Engineer: The target is a bacterial calcineurin-like phosphoesterase domain-containing protein.

Target sequence: MCCAQRFACIGDYGFEGQPLRDVSNMIKSWNPEFIITTGDNNYESGEAATIDRNIGQYFHDYIFPYAGAYGTASPKAENRFFPSIGNHDVYTENGKPYRDFFTLPGNERYYEFTRGNLHFFVLNSDPSEPDGTSSTSVQGQWLKQKMAESKKP

Starting minibinder sequence: MRVEYIGKDDGIAVARIEVDPDDDPPSVDLSRRRRRGDDRDEYLLIIAYRDGARVYLVDEDTAREILRRLL

This is the structural model for those sequences.
């Protein structure tokens, strides 16, 4: 992949309503190749009852697989929505609704992925992370290892 | 690398990002994403280099550690 990569980043967004509808429409009008999030995807408490109306309603066509109520999944069986888990997402069952709704690499709380020549590292910074958040934690060592395996600059 | 921050009403943060392999390498962009009523900030840290980029969705402490190792 030698061409420029175009993507959008959205955060603190996960409450259904006109602001999110306007922002999601604007993002999709750019026709980004994929969308990443900086967290807080499902307000207020990360419940299973709210996640589809707060996320799927606006982004189902970037999510794969998608089994919610708002339309078809991302085409070509390709997931194009890469969220970061936020502290609001973990308030219910340590984030089980989030992990059930999305299918993501790794343990679905923190993960890495590659698009073209870009390498993404997505952490869970919430104190409840069972693998820890410090540089010496399991998550911290995972990041160190994945960075060492990444394409040399 | 082009990063266009497009703030929207009610605290929703939006950015439009384009990373071109022919951009000025190496470069660093660090964008703070603060949440209303939450003490923890998340950062989008992009480190672009000659033939790619690393993109980190991390907390402040981790972003500082990454930058310390590079500088």
């Amino acid at each position: 992949m030698c061409c420029a990569q175009r993507f959008a980043c959205i955060g603190d967004y996960g409450f259904e309503g006109q602001p999110l509808r306007d922002v999601s429409n604007m993002i999709k009008s750019w026709n980004p190749e994929f969308i990443i999030t900086t967290g807080d995807n499902n307000y207020e408490s990360g419940e299973a009852a709210t996640i589809d109306r707060n996320i799927g309603q606006y982004f189902h066509d970037y999510i794969f697989p998608y089994a919610g109520a708002y339309g078809t999944a991302s085409p070509k069986a390709e997931n194009r929505f890469f969220p970061s888990i936020g502290n609001h997402d973990v308030y219910t069952e340590n984030g089980k609704p989030y992990r059930d709704f999305f299918t993501l690499p790794g343990n679905e709380r923190y993960y890495e992925f590659t698009r073209g020549n870009l390498h993404f590292f997505v952490l869970n910074s919430d104190p409840s992370e069972p693998d820890g958040t410090s540089s010496t934690s399991v998550q911290g060592q995972w990041l160190k290892q994945k960075m060492a395996e990444s394409k040399k600059p | 690398m082009r990063v266009e921050y497009i703030g929207k009403d009610d605290g929703i943060a939006v950015a439009r990002i384009e990373v071109d392999p022919d951009d000025d390498p190496p470069s660093v962009d660090l964008s703070r994403r603060r949440r209303r009523g939450d003490d923890r900030d998340e950062y989008l840290l992009i480190i672009a280099y000659r033939d790619g980029a690393r993109v980190y969705l991390v907390d402040e402490d981790t972003a500082r550690e990454i930058l310390r190792r590079l500088l």

Analyst: Every structure and outcome here reflects a computed view of the interface, not a laboratory measurement.

Engineer: The first trial makes the binder replacements E42Q in strand 4 and Y56F in strand 5. What happens?

Analyst: The pair scores above the start and becomes the reference. E42 hydrogen-bonds to target S125, whereas Q42 bonds to the backbone of target L123. F56 keeps the tyrosine's contacts with target F121 and M147, a nonpolar patch that probably has little use for a hydroxyl. Binder R33 also gains a salt bridge to target D12. Neither replacement can be credited alone.

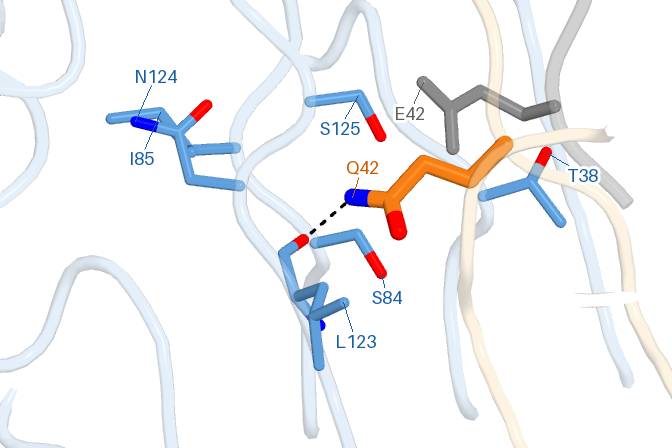
E42Q beside target L123 and S125, with the old side chain gray, the new one orange and target residues blue. Only one of the repeated predictions is pictured each time, with dashes for its possible hydrogen bonds; the text follows the consensus of the predictions, so the two can differ.

Engineer: What about I12L in strand 2 with D38P in a loop?

Analyst: Predicted affinity is lower. Leucine keeps target Y13 and V23 but loses I10, P19 and L20, so isoleucine's shape may suit this patch better. Proline gives up the backbone hydrogen bond to target N87, although binder D39 picks up a bond to that residue.

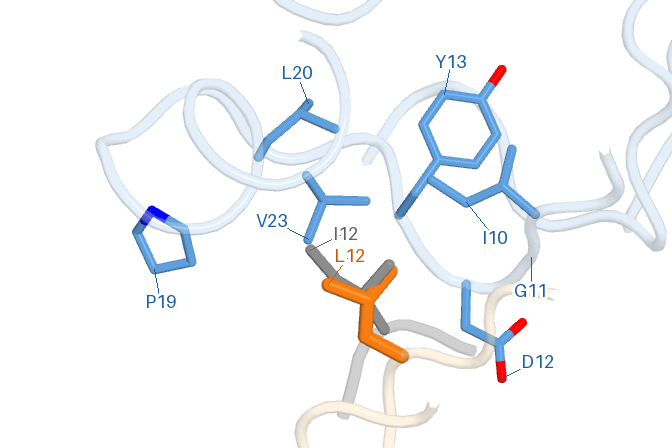
I12L among target I10, Y13, P19, L20 and V23.

Engineer: And I17E in strand 2, A53P in strand 5 and D59S in a loop?

Analyst: That trial scores far below the reference, and the binder cannot be placed reliably. In the reference, I17 pairs backbones with target F7 and rests against it, A53 pairs with target N117 and H119, and D59 touches target S125. A charge beside phenylalanine could be costly, as could proline, which lacks the amide hydrogen used in strand pairing.

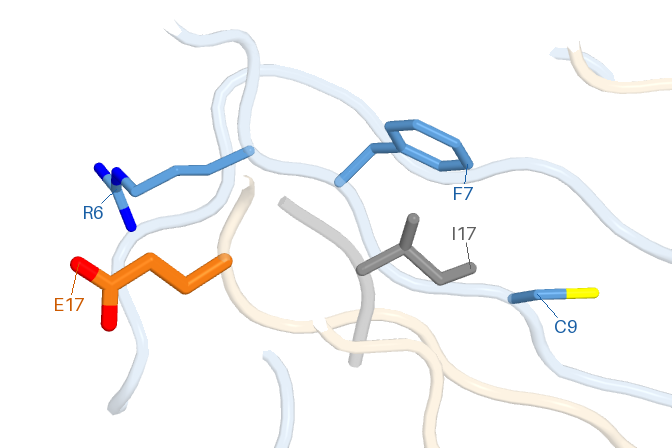
I17E laid onto the reference pose, near target R6, F7 and C9.

Engineer: How do A53V and V58L, both in strand 5, fare?

Analyst: They are predicted to diminish binding greatly, leaving no dependable pose. A53 normally pairs with target N117 and H119, while V58 lies against target L123. Extra bulk might disturb this strand, but there are no new contacts to check that against.

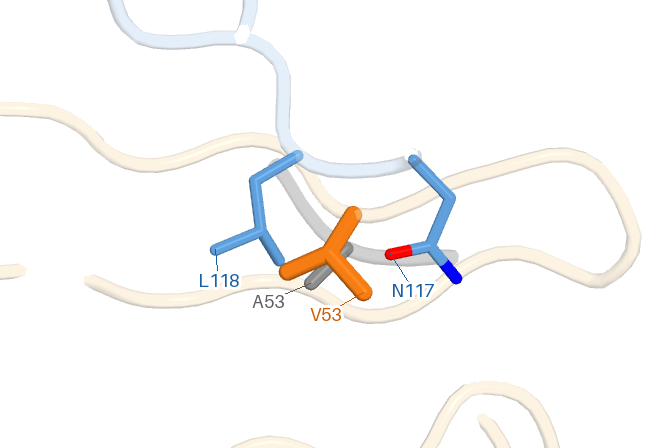
A53V beside target N117 and L118.

Engineer: What comes of I12M and E18Y in strand 2, plus D41T in a loop?

Analyst: The set scores below the reference. Position 12 loses target I10, position 18 keeps target R6 but loses A4, and binder R33 loses its salt bridge. Position 41 has no stable partner either way. Both alternatives to I12 give up target I10, which hints that isoleucine fits best, though neither is tested alone.

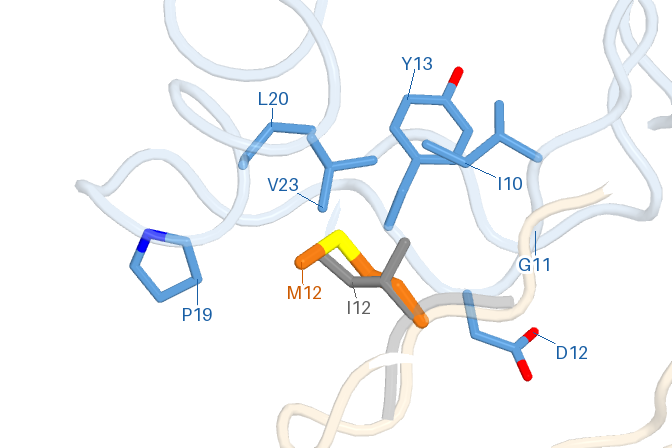
I12M among target I10, Y13, P19, L20 and V23.

Engineer: Suppose A53V comes with V14A in strand 2 and P21D in a loop?

Analyst: That is predicted to be harmful. The smaller A14 still reaches target I27 but no longer W30, a plausible cost, while D21 keeps proline's contact with target C2. V53 preserves the backbone pairing and adds contact with target L118. Valine can evidently fit here, so the earlier loss of the pose may reflect V58L or that combination.

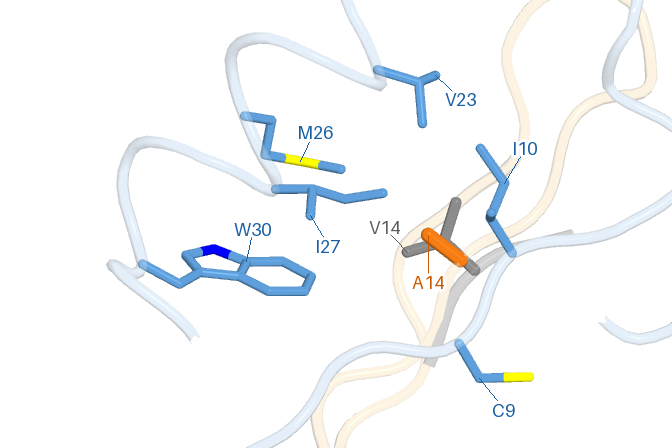
V14A near target V23, I27 and W30.

Engineer: How about A15I and E18M in strand 2?

Analyst: Predicted affinity is far lower, and no trustworthy arrangement emerges. A15 ordinarily pairs backbones with target C9, and E18 lies against target A4 and R6. A branched side chain at 15 may crowd the paired strands, but its effect cannot be separated from that of E18M.

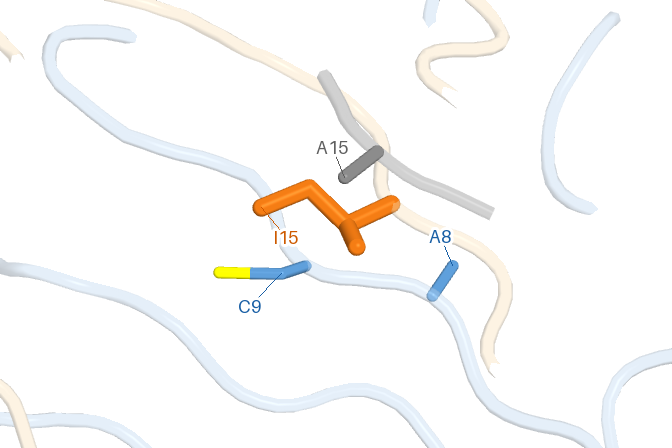
A15I laid onto the reference pose, beside target A8 and C9.

Engineer: What do G11T in strand 2 and A53T and R54L in strand 5 do?

Analyst: They score far below the reference, with the binder's position unresolved. Binder G11 only grazes target G11 and D12, and A53 supplies strand pairing. R54 lies against target F121 and K152 and hydrogen-bonds to S150. Leucine's side chain cannot form such bonds, although either threonine could also be responsible.

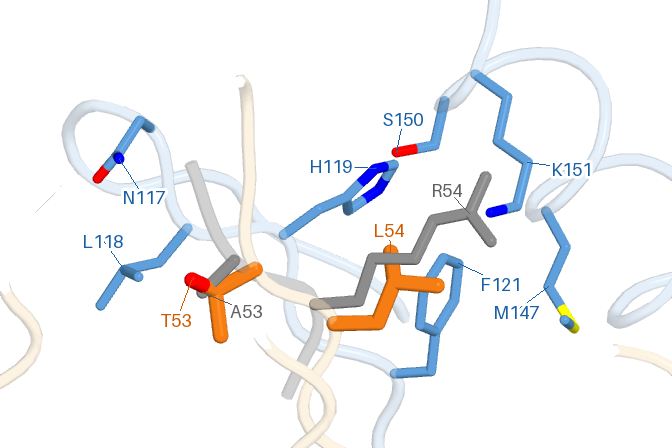
R54L and A53T near target N117, H119, F121 and S150.

Engineer: And the loop replacement D10N alone?

Analyst: It is predicted to be harmless but no improvement, so D10 stays. Asparagine touches target P19 just as aspartate does, suggesting that the charge matters little. Binder P21 loses target C2, and binder R54 its bond to the backbone of target S150, without evident cost.

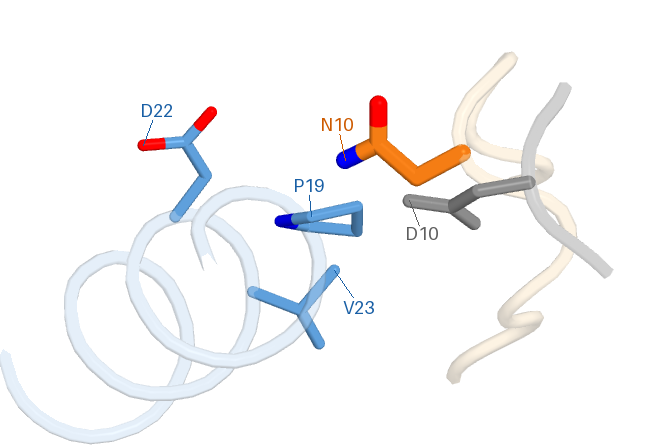
D10N beside target P19, D22 and V23.

Engineer: What does L57Y do in strand 5?

Analyst: It is predicted to diminish binding sharply. Leucine nestles against target I36, T38 and V122 while its backbone pairs with target F121 and L123. Tyrosine trades target T38 for S84 and loses the L123 pairing, and binder R33 loses its salt bridge. The larger, more polar side chain probably cannot fit without displacing the strand.

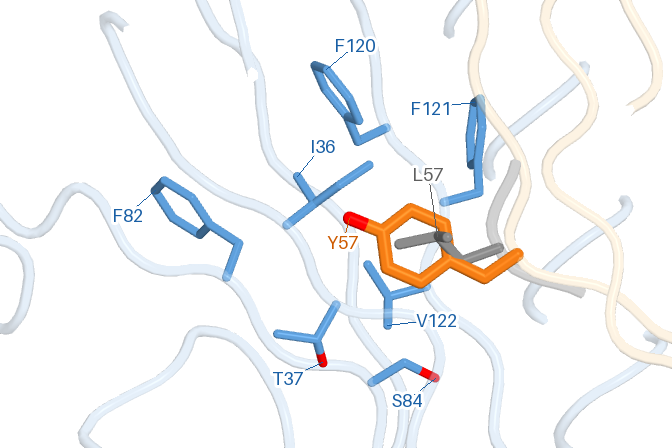
L57Y among target I36, S84, F121 and V122.

Engineer: What about K8L, V19I and R33Y, in strands 1, 2 and 3?

Analyst: Together they score far above the reference and are carried forward. L8 keeps lysine's contact with target V23 without the charge. I19 retains its pairing with target Q5 and contact with L118, and also reaches F7. Y33 exchanges the salt bridge to target D12 for packing against C9 and T38. Binder R35, R36 and Q42 also gain hydrogen bonds. Better nonpolar coverage is a likely reason, though no single replacement is isolated.

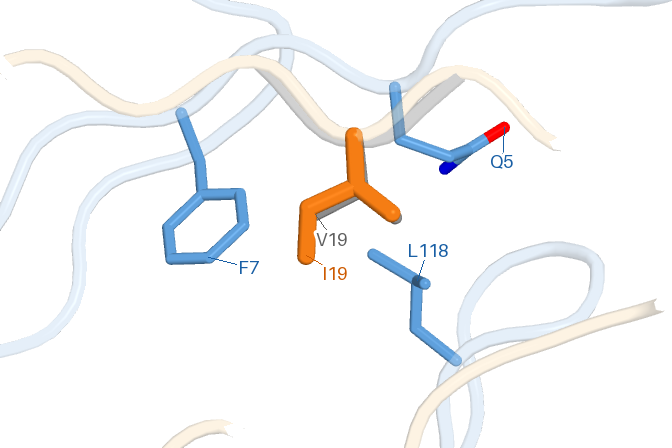
V19I beside target Q5, F7 and L118.

Engineer: How does E65D in the helix compare?

Analyst: It scores about level with the new reference and is not kept. Glutamate only brushes target S135 and K144, and the shorter aspartate has no lasting contact, so there seems little to lose.

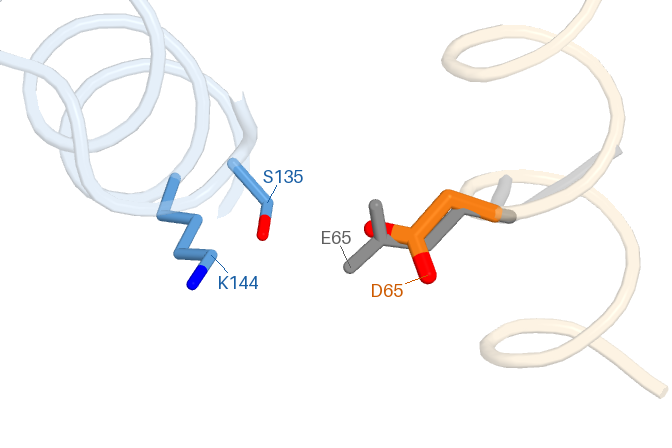
E65D near target S135 and K144.

Engineer: And E65H together with R35F in a loop?

Analyst: Predicted affinity is lower. R35 touches target D40 and hydrogen-bonds to S125, whereas phenylalanine only meets target T38. Neighboring binder R36 also loses target Y43 and H88. H65 has no steady partner, so the disturbed polar loop is the likelier explanation.

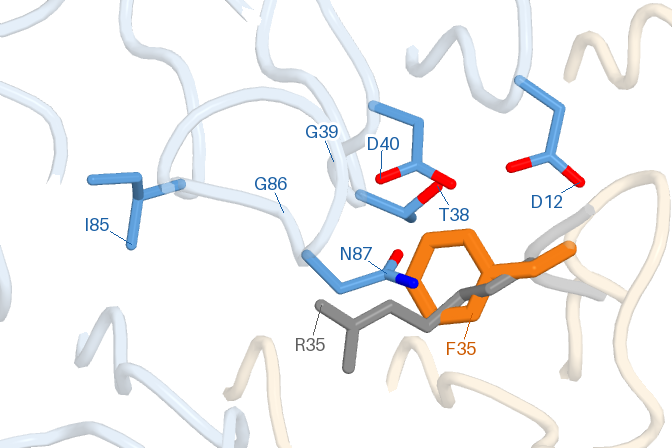
R35F near target D12, T38 and D40.

Engineer: What follows from L8H in strand 1 with R54L and V55T in strand 5?

Analyst: The combination is predicted to be very harmful and yields no reliable pose. In the reference, these positions touch target V23, F121 and F120, respectively, and V55 also pairs with the target backbone. Histidine and threonine bring polarity to nonpolar contacts, which may be costly. R54L appears in another steep drop, but again in company.

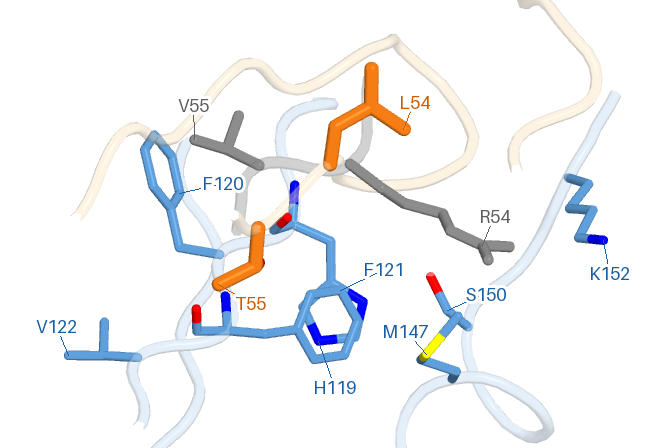
R54L and V55T laid onto the reference pose, near target H119, F120 and F121.

Engineer: What is the effect of A13S in strand 2?

Analyst: Predicted affinity is essentially unchanged, and alanine stays. Either residue pairs with target G11 through the backbone, which a small added hydroxyl apparently leaves undisturbed.

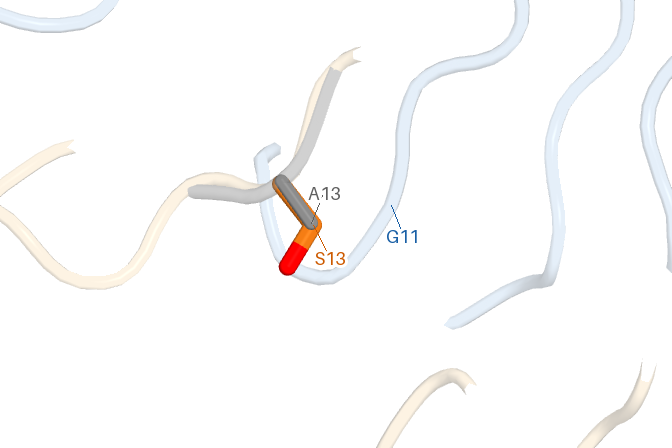
A13S beside target G11.

Engineer: How about R40F in a loop and L57A in strand 5?

Analyst: That trial scores far below the reference. R40 bonds to the backbone of target S125, forms a salt bridge with D126 and touches P127; phenylalanine keeps none of this. A57 preserves the strand pairing and contact with target V122 but loses I36 and T38. Lost polar contacts and an underfilled pocket could both contribute.

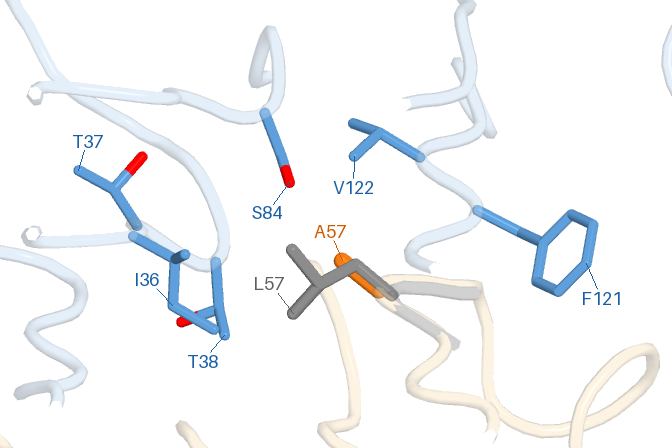
L57A among target I36, T38 and V122.

Engineer: And F56M, also in strand 5?

Analyst: Predicted affinity is much lower. Methionine still meets target F121 and M147 but misses L143. Next door, binder L57 loses target I36 and its backbone pairing with L123. A rigid aromatic ring may seat this strand in a way that a flexible chain cannot.

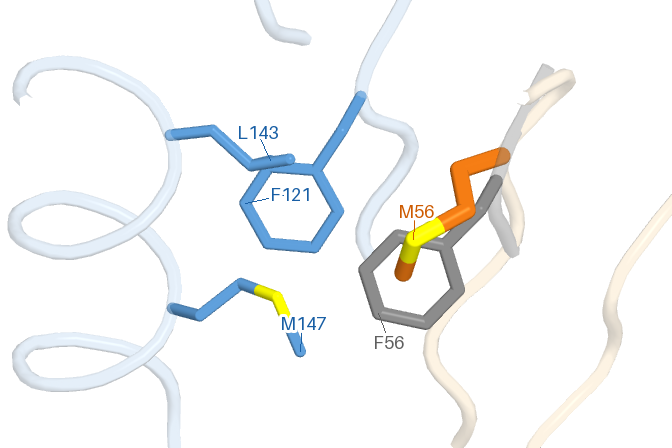
F56M beside target F121, L143 and M147.

Engineer: What does the loop replacement D39G do?

Analyst: It is predicted to boost binding and joins the reference. Aspartate has no stable contact, and glycine only skims target N87, so direct contacts explain little. Binder R36, however, gains packing against target D12 and F15. Glycine's flexibility may let the loop settle better, despite lost hydrogen bonds from binder Q42 and D51 to target S125 and N117.

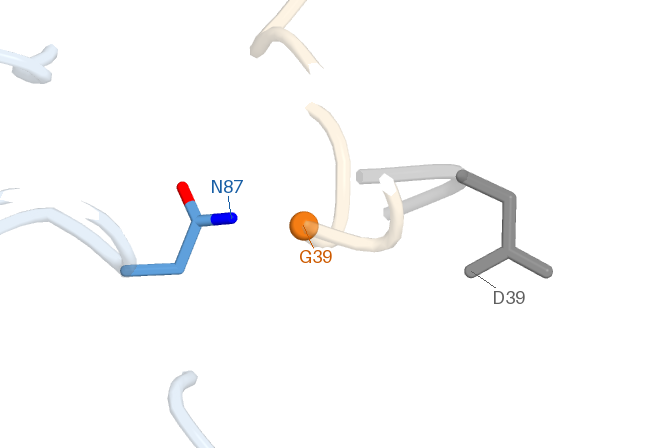
D39G near target N87, with the old binder laid onto the new pose.

Engineer: Which design is best overall?

Analyst: The one carrying K8L, V19I, R33Y, D39G, E42Q and Y56F. It scores far above the start, with a confidently predicted interface.

Final sequence: MRVEYIGLDDGIAVARIEIDPDDDPPSVDLSRYRRRGDGRDQYLLIIAYRDGARVFLVDEDTAREILRRLL

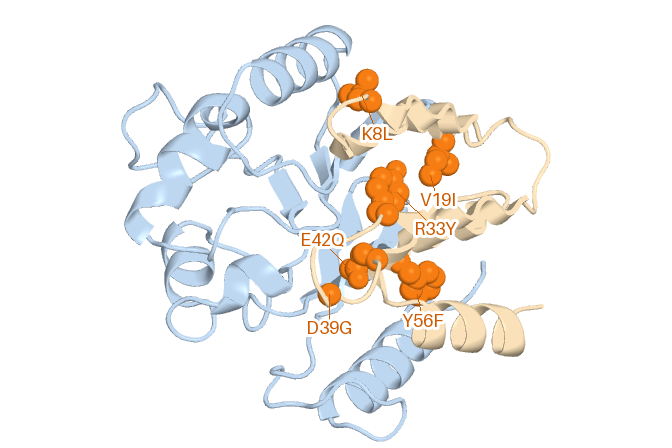
The final complex, with the target pale blue, the binder pale orange and side chains that differ from the start as orange spheres.

Engineer: So what does this target want from a binder?

Analyst: The predictions favor backbone pairing along binder strands 2 and 5, supported by closely fitting nonpolar side chains. The clearest evidence is for an aromatic ring at 56, against target F121, L143 and M147, and leucine at 57, against target I36 and V122. Combined replacements also point to binder I12, V14, I17 and V55, small residues at 15 and 53, and L8, I19 and Y33 as a group.

Around that core, the predictions favor arginines at binder 35, 40 and 54 for polar contacts, and glycine at 39. Conservative changes at 10, 13 and 65 make little difference. They argue against methionine at 56 and tyrosine at 57 and, less certainly, against proline in a paired strand, polar groups at the nonpolar contacts, and phenylalanine in place of the loop arginines.